Design review of a minibinder against a Pseudomonas DUF2384 domain-containing protein

The target, a DUF2384 domain-containing protein from Pseudomonas, possibly one domain of it: MLPIDVDVLRSEYGDRTPTNCLIPGEPGEHSCIVLYRHIRQGINLKDLWGMLSVYDASFRKQVMNCILGVPIPINQRRPSSKSPTRLNPQQSAVAYLYAEVFEQAIAVFGNRELAVKWLVRPCRYLEGCVPLEMVCNVLGYQAVQHYLAGIRYGVYQ

The starting design, an 85-residue minibinder: SIREDFRRRMEKIMREAAVEFEEKRAEKLGGNVSEEQRREIRRKARQLLEAAREFVARREPVLIDLGLTHKEPVKMVEDFFGRFL

The site centred on a hydrophobic patch formed by target Val108, Phe109, Leu114, Trp118 and Ile151. It was bordered by Lys117, a loop running from Arg121 to Tyr125, and a helix bearing Ile4 and Val8. The binder met it with its second and third helices and the loop between them. All structures and binding effects here were computed, and however believable, none was measured. Each mutant was made from, and compared with, the best design up to that point, called the reference.

Mutant 1. R39E reversed the charge of binder Arg39, a second-helix residue with no lasting contact with the target. Predicted affinity was essentially unchanged, and the starting design remained the reference. Glu39 also stayed clear of the target, which probably explains the indifference, although binder Asp65 no longer lay against target Arg124.

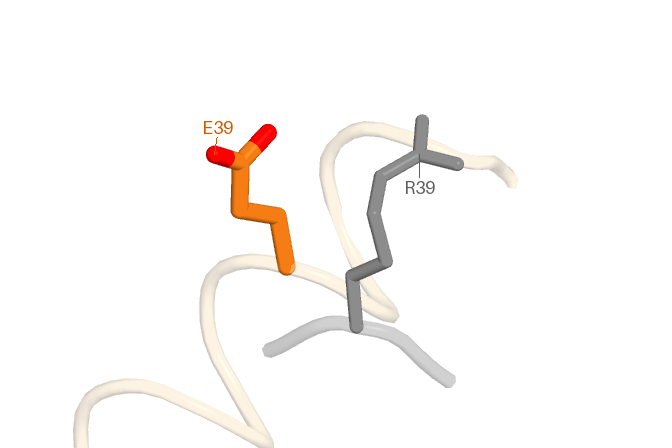
The R39E swap, with the old side chain in gray and the new one in orange; target residues, blue in these close-ups, are too distant to appear here. Dashes in these pictures mark polar contacts in a single prediction; the description keeps to bonds found in a majority of the models.

Mutant 2. D65N altered binder Asp65, which hydrogen-bonded from the second helix to the backbone of target Arg124 and lay against Arg124 and Tyr125. The mutant ranked lower and was dropped. It could not be placed reliably on the target, so its contacts were unknown. Asparagine keeps the size of aspartate but loses the charge, suggesting that a carboxylate suited this arginine-bearing loop.

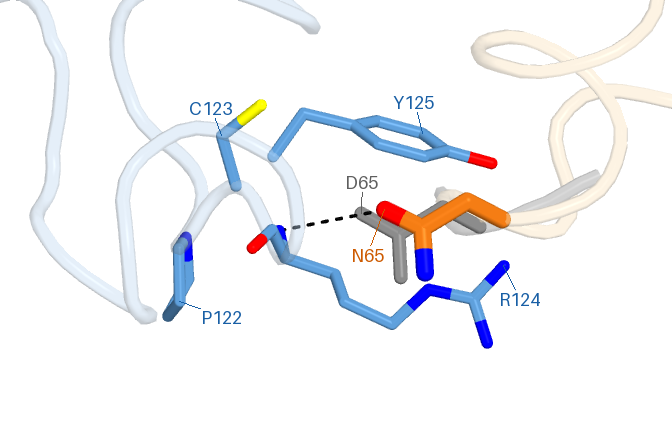
The D65N swap beside target Pro122, Cys123, Arg124 and Tyr125.

Mutant 3. R58D, E72A and R83K changed both contacting helices. Binder Arg58 had touched target Ile151 and bonded to the Arg152 backbone, Glu72 had touched Leu114 and formed a salt bridge with Lys117, and Arg83 had touched Val8 and bonded to the Gly110 backbone. Predicted affinity fell sharply, and the swaps were discarded. No dependable complex emerged. Alanine could not have kept the salt bridge, and lysine offers fewer hydrogen-bond donors than arginine, but the blame could not be divided.

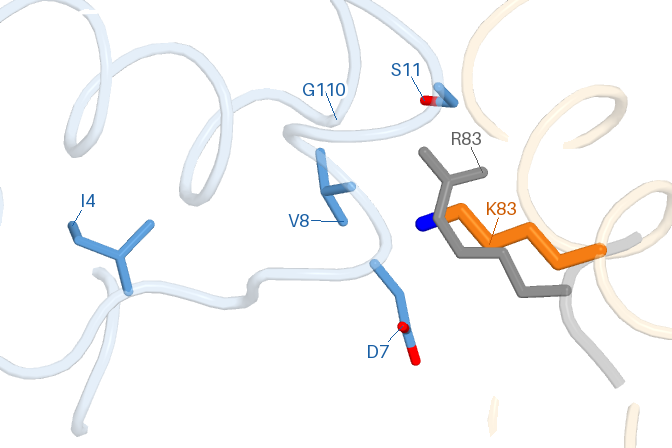
The R83K swap near target Ile4, Val8, Ser11 and Gly110.

Mutant 4. R59K and M76W replaced binder Arg59, which bonded to the target Val108 backbone and rested on Val108 and Ile151, and Met76, which reached from the third helix to Phe109 and Leu114. The pair was predicted to impair binding severely and was rejected. The binder's position became uncertain. Lysine may have failed to reproduce arginine's backbone bond, or tryptophan may have crowded the hydrophobic patch.

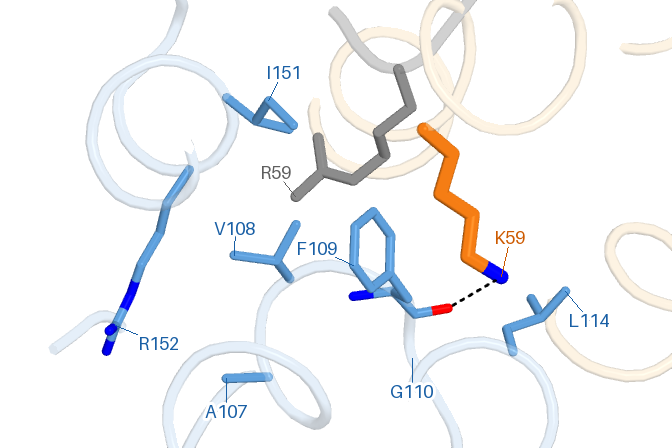
The R59K swap near target Val108, Phe109 and Ile151.

Mutant 5. R58S, P61D and V62P all fell in the second helix, where binder Arg58 met target Ile151 and Arg152, Pro61 met Tyr125, and Val62 met Phe109. This mutant ranked far lower, without a trustworthy binding arrangement, and was set aside. Proline at 62 was a plausible culprit, since it removes a backbone hydrogen-bond donor within a helix, but it was never tested alone.

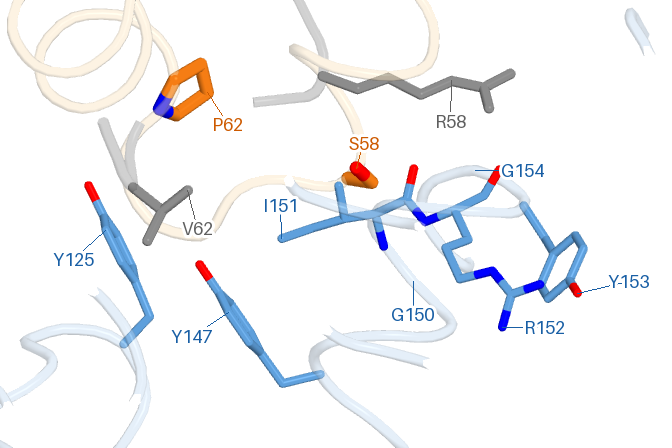
The R58S and V62P swaps, laid onto the earlier design's pose, near target Tyr125, Tyr147, Ile151 and Arg152.

Mutant 6. R58N shortened and neutralised binder Arg58, which had lain against target Ile151 and bonded to the Arg152 backbone. Predicted affinity rose, and this mutant became the reference. Asn58 hydrogen-bonded to the Ile151 backbone instead. A compact amide may have fitted this edge better than a long cation near target Arg152. Aspartate and serine had appeared here only alongside other swaps, so they gave no clean comparison.

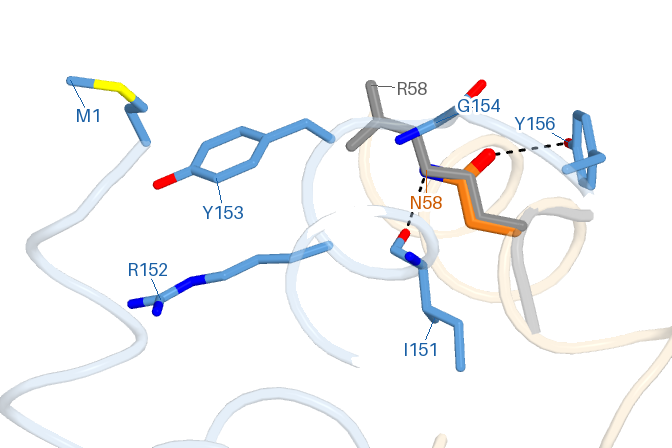
The R58N swap near target Ile151, Arg152, Tyr153 and Tyr156.

Mutant 7. P61R, L68F and R83Q were made together. In the new reference, binder Pro61 touched target Tyr125 and Tyr156, and Leu68, in the loop, touched Leu114 and Lys117. Arg83 bonded to Ser11 and the Gly110 backbone and formed a salt bridge with Glu12. The combination ranked lower and was not kept. Arg61 and Phe68 retained the same partners, but Gln83 merely rested on Val8, and binder Asp65 lost its bond to the Arg124 backbone. The missing polar contacts offered a likely explanation, though no swap was isolated.

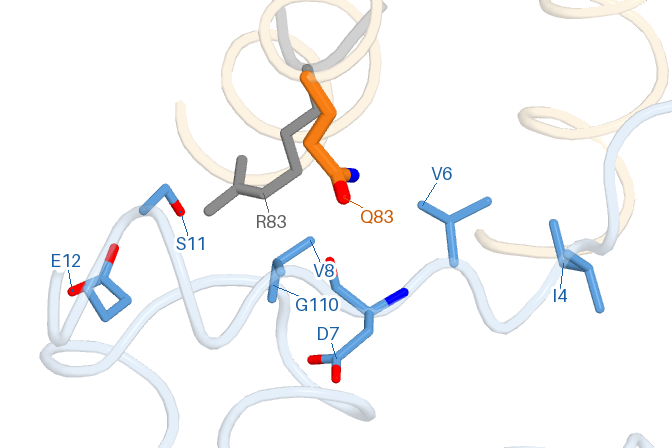
The R83Q swap near target Val8, Ser11, Glu12 and Gly110.

Mutant 8. L66H changed binder Leu66, at the end of the second helix, which lay against target Trp118 and Arg121 and bonded to Arg121 through its backbone. The swap was predicted to impair binding, and the reference stood. His66 kept those contacts and added Cys123, while binder Leu63 left target Leu114 and Arg83 lost its salt bridge. A rigid, polar ring may have suited the surface around Trp118 less well than an aliphatic chain.

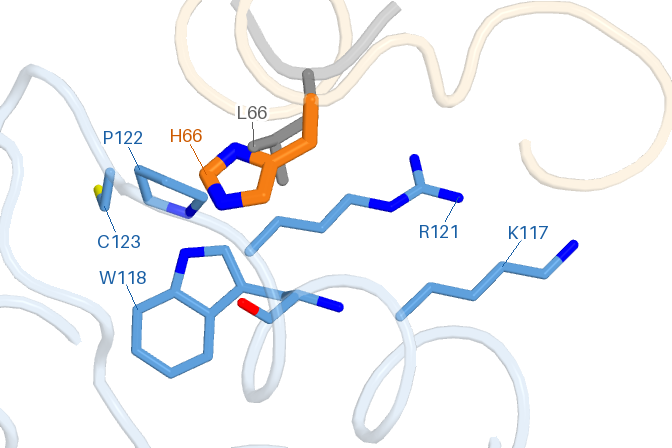
The L66H swap near target Trp118, Arg121 and Cys123.

Mutant 9. D79E lengthened binder Asp79, a third-helix residue hydrogen-bonded to target Asn111. The mutant ranked about level with the reference and was not adopted. Glu79 preserved the bond, so either length appeared workable. Binder Lys75 gained a salt bridge to target Glu113 while Arg83 lost its own to Glu12, perhaps an even trade.

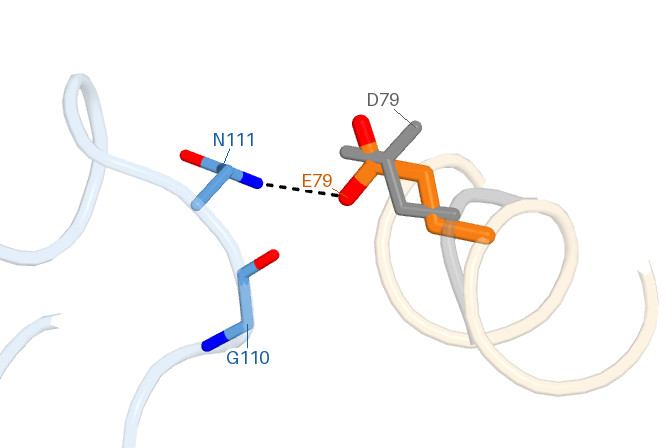
The D79E swap beside target Gly110 and Asn111.

Mutant 10. F55Q, L66K and L68Y replaced binder Phe55, which only grazed target Ala107 through Gly110, Leu66, which met Trp118 and Arg121, and Leu68, which met Leu114 and Lys117. Predicted affinity fell steeply, and none was retained. The complex was too uncertain to interpret. All three swaps added polarity around the hydrophobic patch, and Lys66 may also have been repelled by target Lys117 and Arg121.

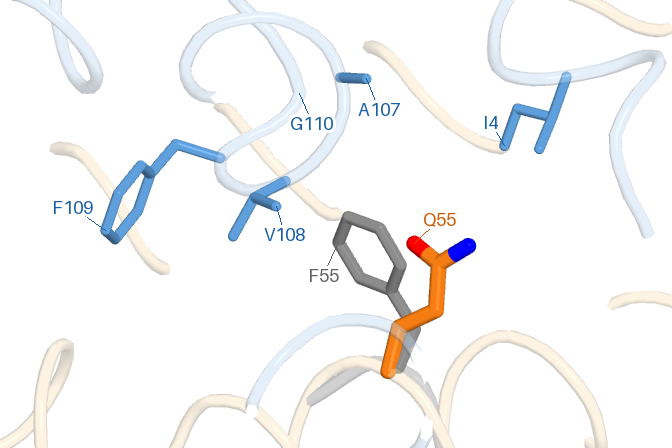
The F55Q swap, laid onto the earlier design's pose, near target Ile4, Val108 and Phe109.

Mutant 11. L68Q and D79S altered binder Leu68, against target Leu114 and Lys117, and Asp79, the partner of Asn111. The pair ranked far lower and was abandoned, having yielded no reliable placement. Glutamine may have covered Leu114 poorly, and serine may have been too short to reach Asn111; either or both could have mattered.

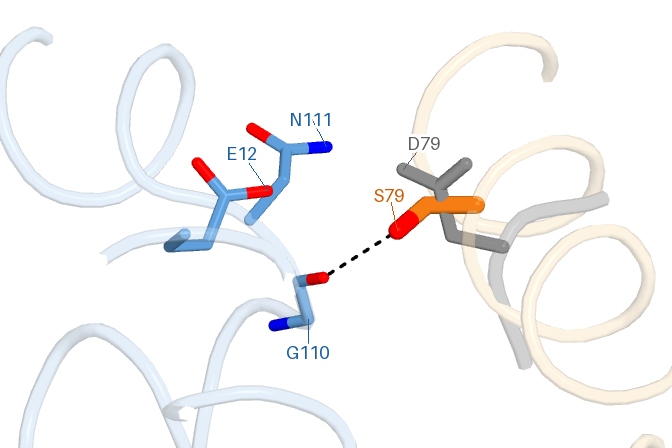
The D79S swap near target Glu12, Gly110 and Asn111.

Mutant 12. L66F put an aromatic ring in place of binder Leu66, next to target Trp118 and Arg121. Predicted affinity fell, so leucine stayed. Phe66 kept the old contacts and added Lys117, but binder Pro61 left Tyr125, Leu63 left Leu114, and Asp65 lost its backbone bond to Arg124. Together with the histidine result, this suggested that a ring here, polar or not, unsettled its neighbours.

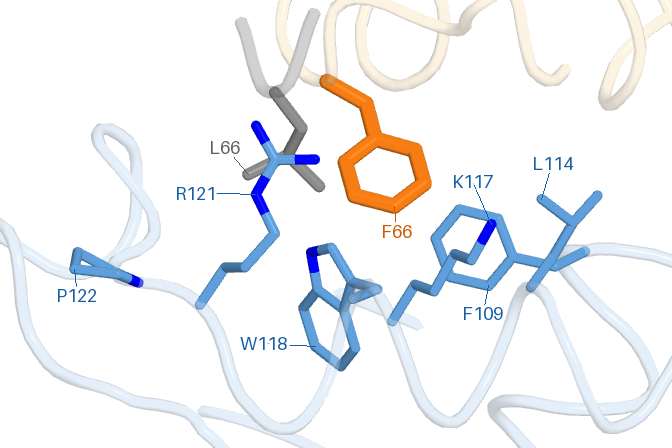
The L66F swap near target Lys117, Trp118 and Arg121.

Mutant 13. A57V, P61Q and R83E changed binder Ala57, which had no regular target partner, Pro61, against Tyr125 and Tyr156, and Arg83, bonded to Ser11, Glu12 and Gly110. The set was predicted to impair binding greatly and was dropped. No convincing complex was found. Glu83 would have faced target Glu12 with a like charge, a reasonable but unproven cause.

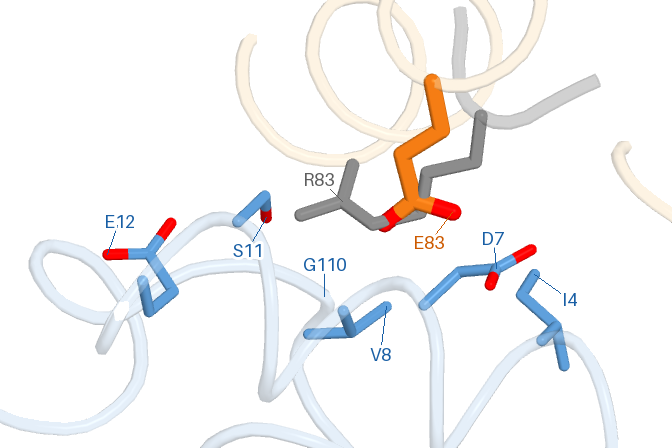
The R83E swap, laid onto the earlier design's pose, near target Ser11, Glu12 and Gly110.

Mutant 14. V62L and F80E replaced binder Val62, against target Phe109, and third-helix Phe80, against Ile4. The mutant ranked far below the reference and went no further. Its position on the target was unresolved. Leucine may have overfilled the space beside Phe109, or glutamate may have spoiled the hydrophobic contact with Ile4.

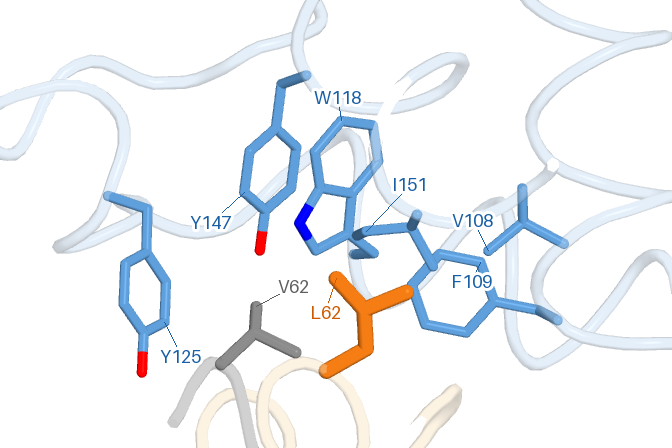
The V62L swap among target Phe109, Trp118, Tyr147 and Ile151.

Mutant 15. E54R, P61D and L66M changed second-helix residues: Glu54, which stood clear of the target, Pro61, against Tyr125 and Tyr156, and Leu66, against Trp118 and Arg121. The combination was predicted to improve binding and became the reference, with Asn58 retained. Arg54 remained out of contact, and Asp61 kept only Tyr125. Met66 gave up Arg121, including the backbone bond, and lay against Phe109, Lys117 and Trp118. Binder Val62 gained Ile151, while Leu63 and Leu68 left Leu114 and Asp79 lost Asn111. Flexible methionine may have followed the hydrophobic surface better than the rings had, but the credit belonged to the set.

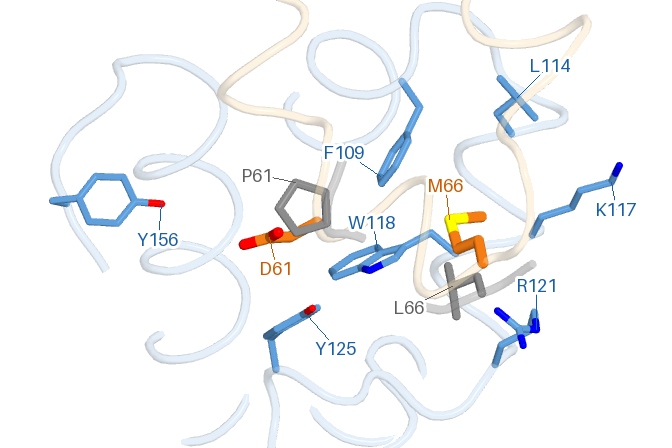
The L66M and P61D swaps near target Phe109, Lys117, Trp118 and Tyr125.

Mutant 16. I2V and P73E changed binder Ile2, in the first helix, and Pro73, early in the third, neither of which held a persistent target contact. Predicted affinity rose sharply, and both were carried into a new reference. Neither new residue engaged the target. Elsewhere, binder Phe55 settled onto Val108 and Phe109 and Leu63 onto Phe109, while Asn58 lost its bond and Met76 left Phe109. An indirect change in how the helices sat was possible, but the contacts did not establish why the gain was so large.

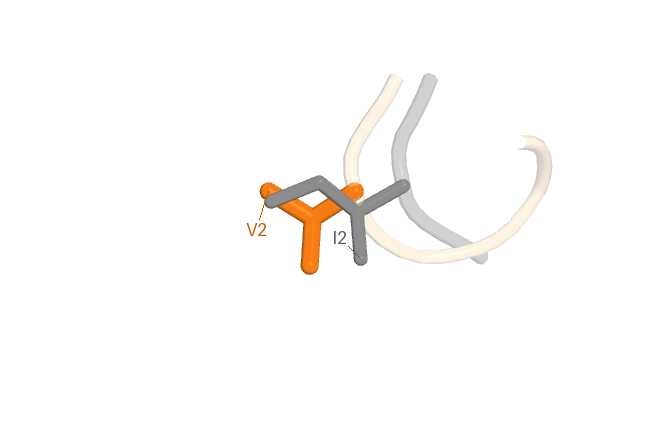
The I2V swap, with no target residue near enough to be drawn.

Mutant 17. L63I and L68W replaced binder Leu63, against target Phe109, and Leu68, against Leu114 and Lys117. The pair ranked far lower and was discarded. Ile63 made no lasting contact, and Trp68 touched Phe109 and Leu114 but not Lys117. Binder Phe55 lost Val108 and Phe109, and Met66 lost Phe109. The large indole or the branching of isoleucine may have disrupted the shared packing around Phe109.

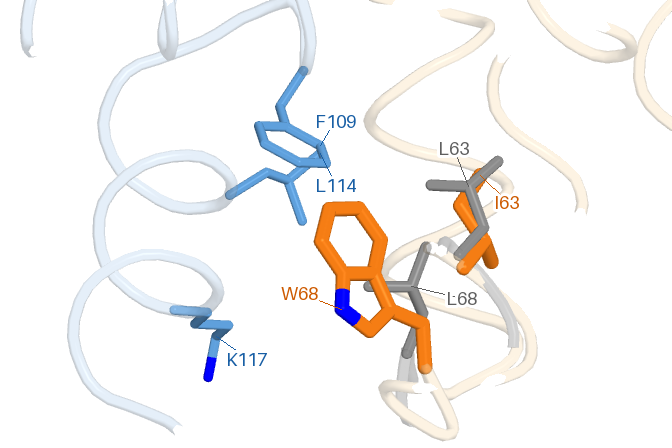
The L68W and L63I swaps near target Phe109, Leu114 and Lys117.

Mutant 18. K75R, M76I and F84Y altered the third helix, where binder Lys75 brushed target Asn111 and Glu113, Met76 touched Leu114, and Phe84 touched Ile4. Predicted affinity fell, and the reference was kept. Arg75 remained peripheral, Ile76 added Phe109, and Tyr84 only skimmed Ile4. Binder Phe55 lost Val108 and Phe109, and Leu68 lost Leu114. Those hydrophobic losses probably outweighed the new contact, though the responsible swap was not identified.

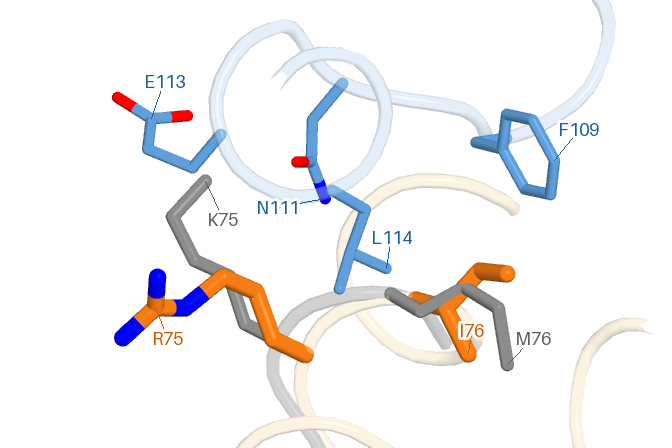
The M76I and K75R swaps near target Phe109, Asn111, Glu113 and Leu114.

The best design was mutant 16, which carried I2V, E54R, R58N, P61D, L66M and P73E. It ranked far higher than the start, and its interface was predicted with confidence.

The final sequence: SVREDFRRRMEKIMREAAVEFEEKRAEKLGGNVSEEQRREIRRKARQLLEAARRFVANREDVLIDMGLTHKEEVKMVEDFFGRFL

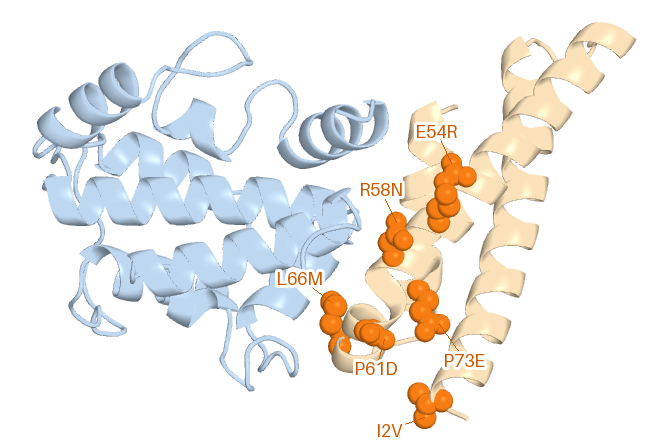
The final complex, with the target in pale blue, the binder in pale orange and the side chains that differ from the start as orange spheres.

The predictions favored close hydrophobic cover of target Phe109 by binder Phe55, Val62, Leu63 and Met66, with Leu68 and Met76 on Leu114 and Phe84 on Ile4. Position 66 did best with a non-aromatic hydrophobic chain against Trp118. Around this core they favored Arg59 at the Val108 backbone, Asp65 at the Arg124 backbone, Glu72 opposite Lys117, aspartate or glutamate at 79 for Asn111, and Arg83 among Ser11, Glu12 and Gly110. Asparagine was preferred to arginine at 58, although its bond did not persist. Arg54 with Asp61 and Met66, and Val2 with Glu73, were supported only as sets.

The clearest things to avoid, each predicted to impair binding alone, were rings at 66 and neutralising Asp65 to asparagine. Every mutant that replaced Leu68, Arg83, Val62 or Met76 also ranked lower, but always with other swaps present, so the case for preserving those residues was suggestive only.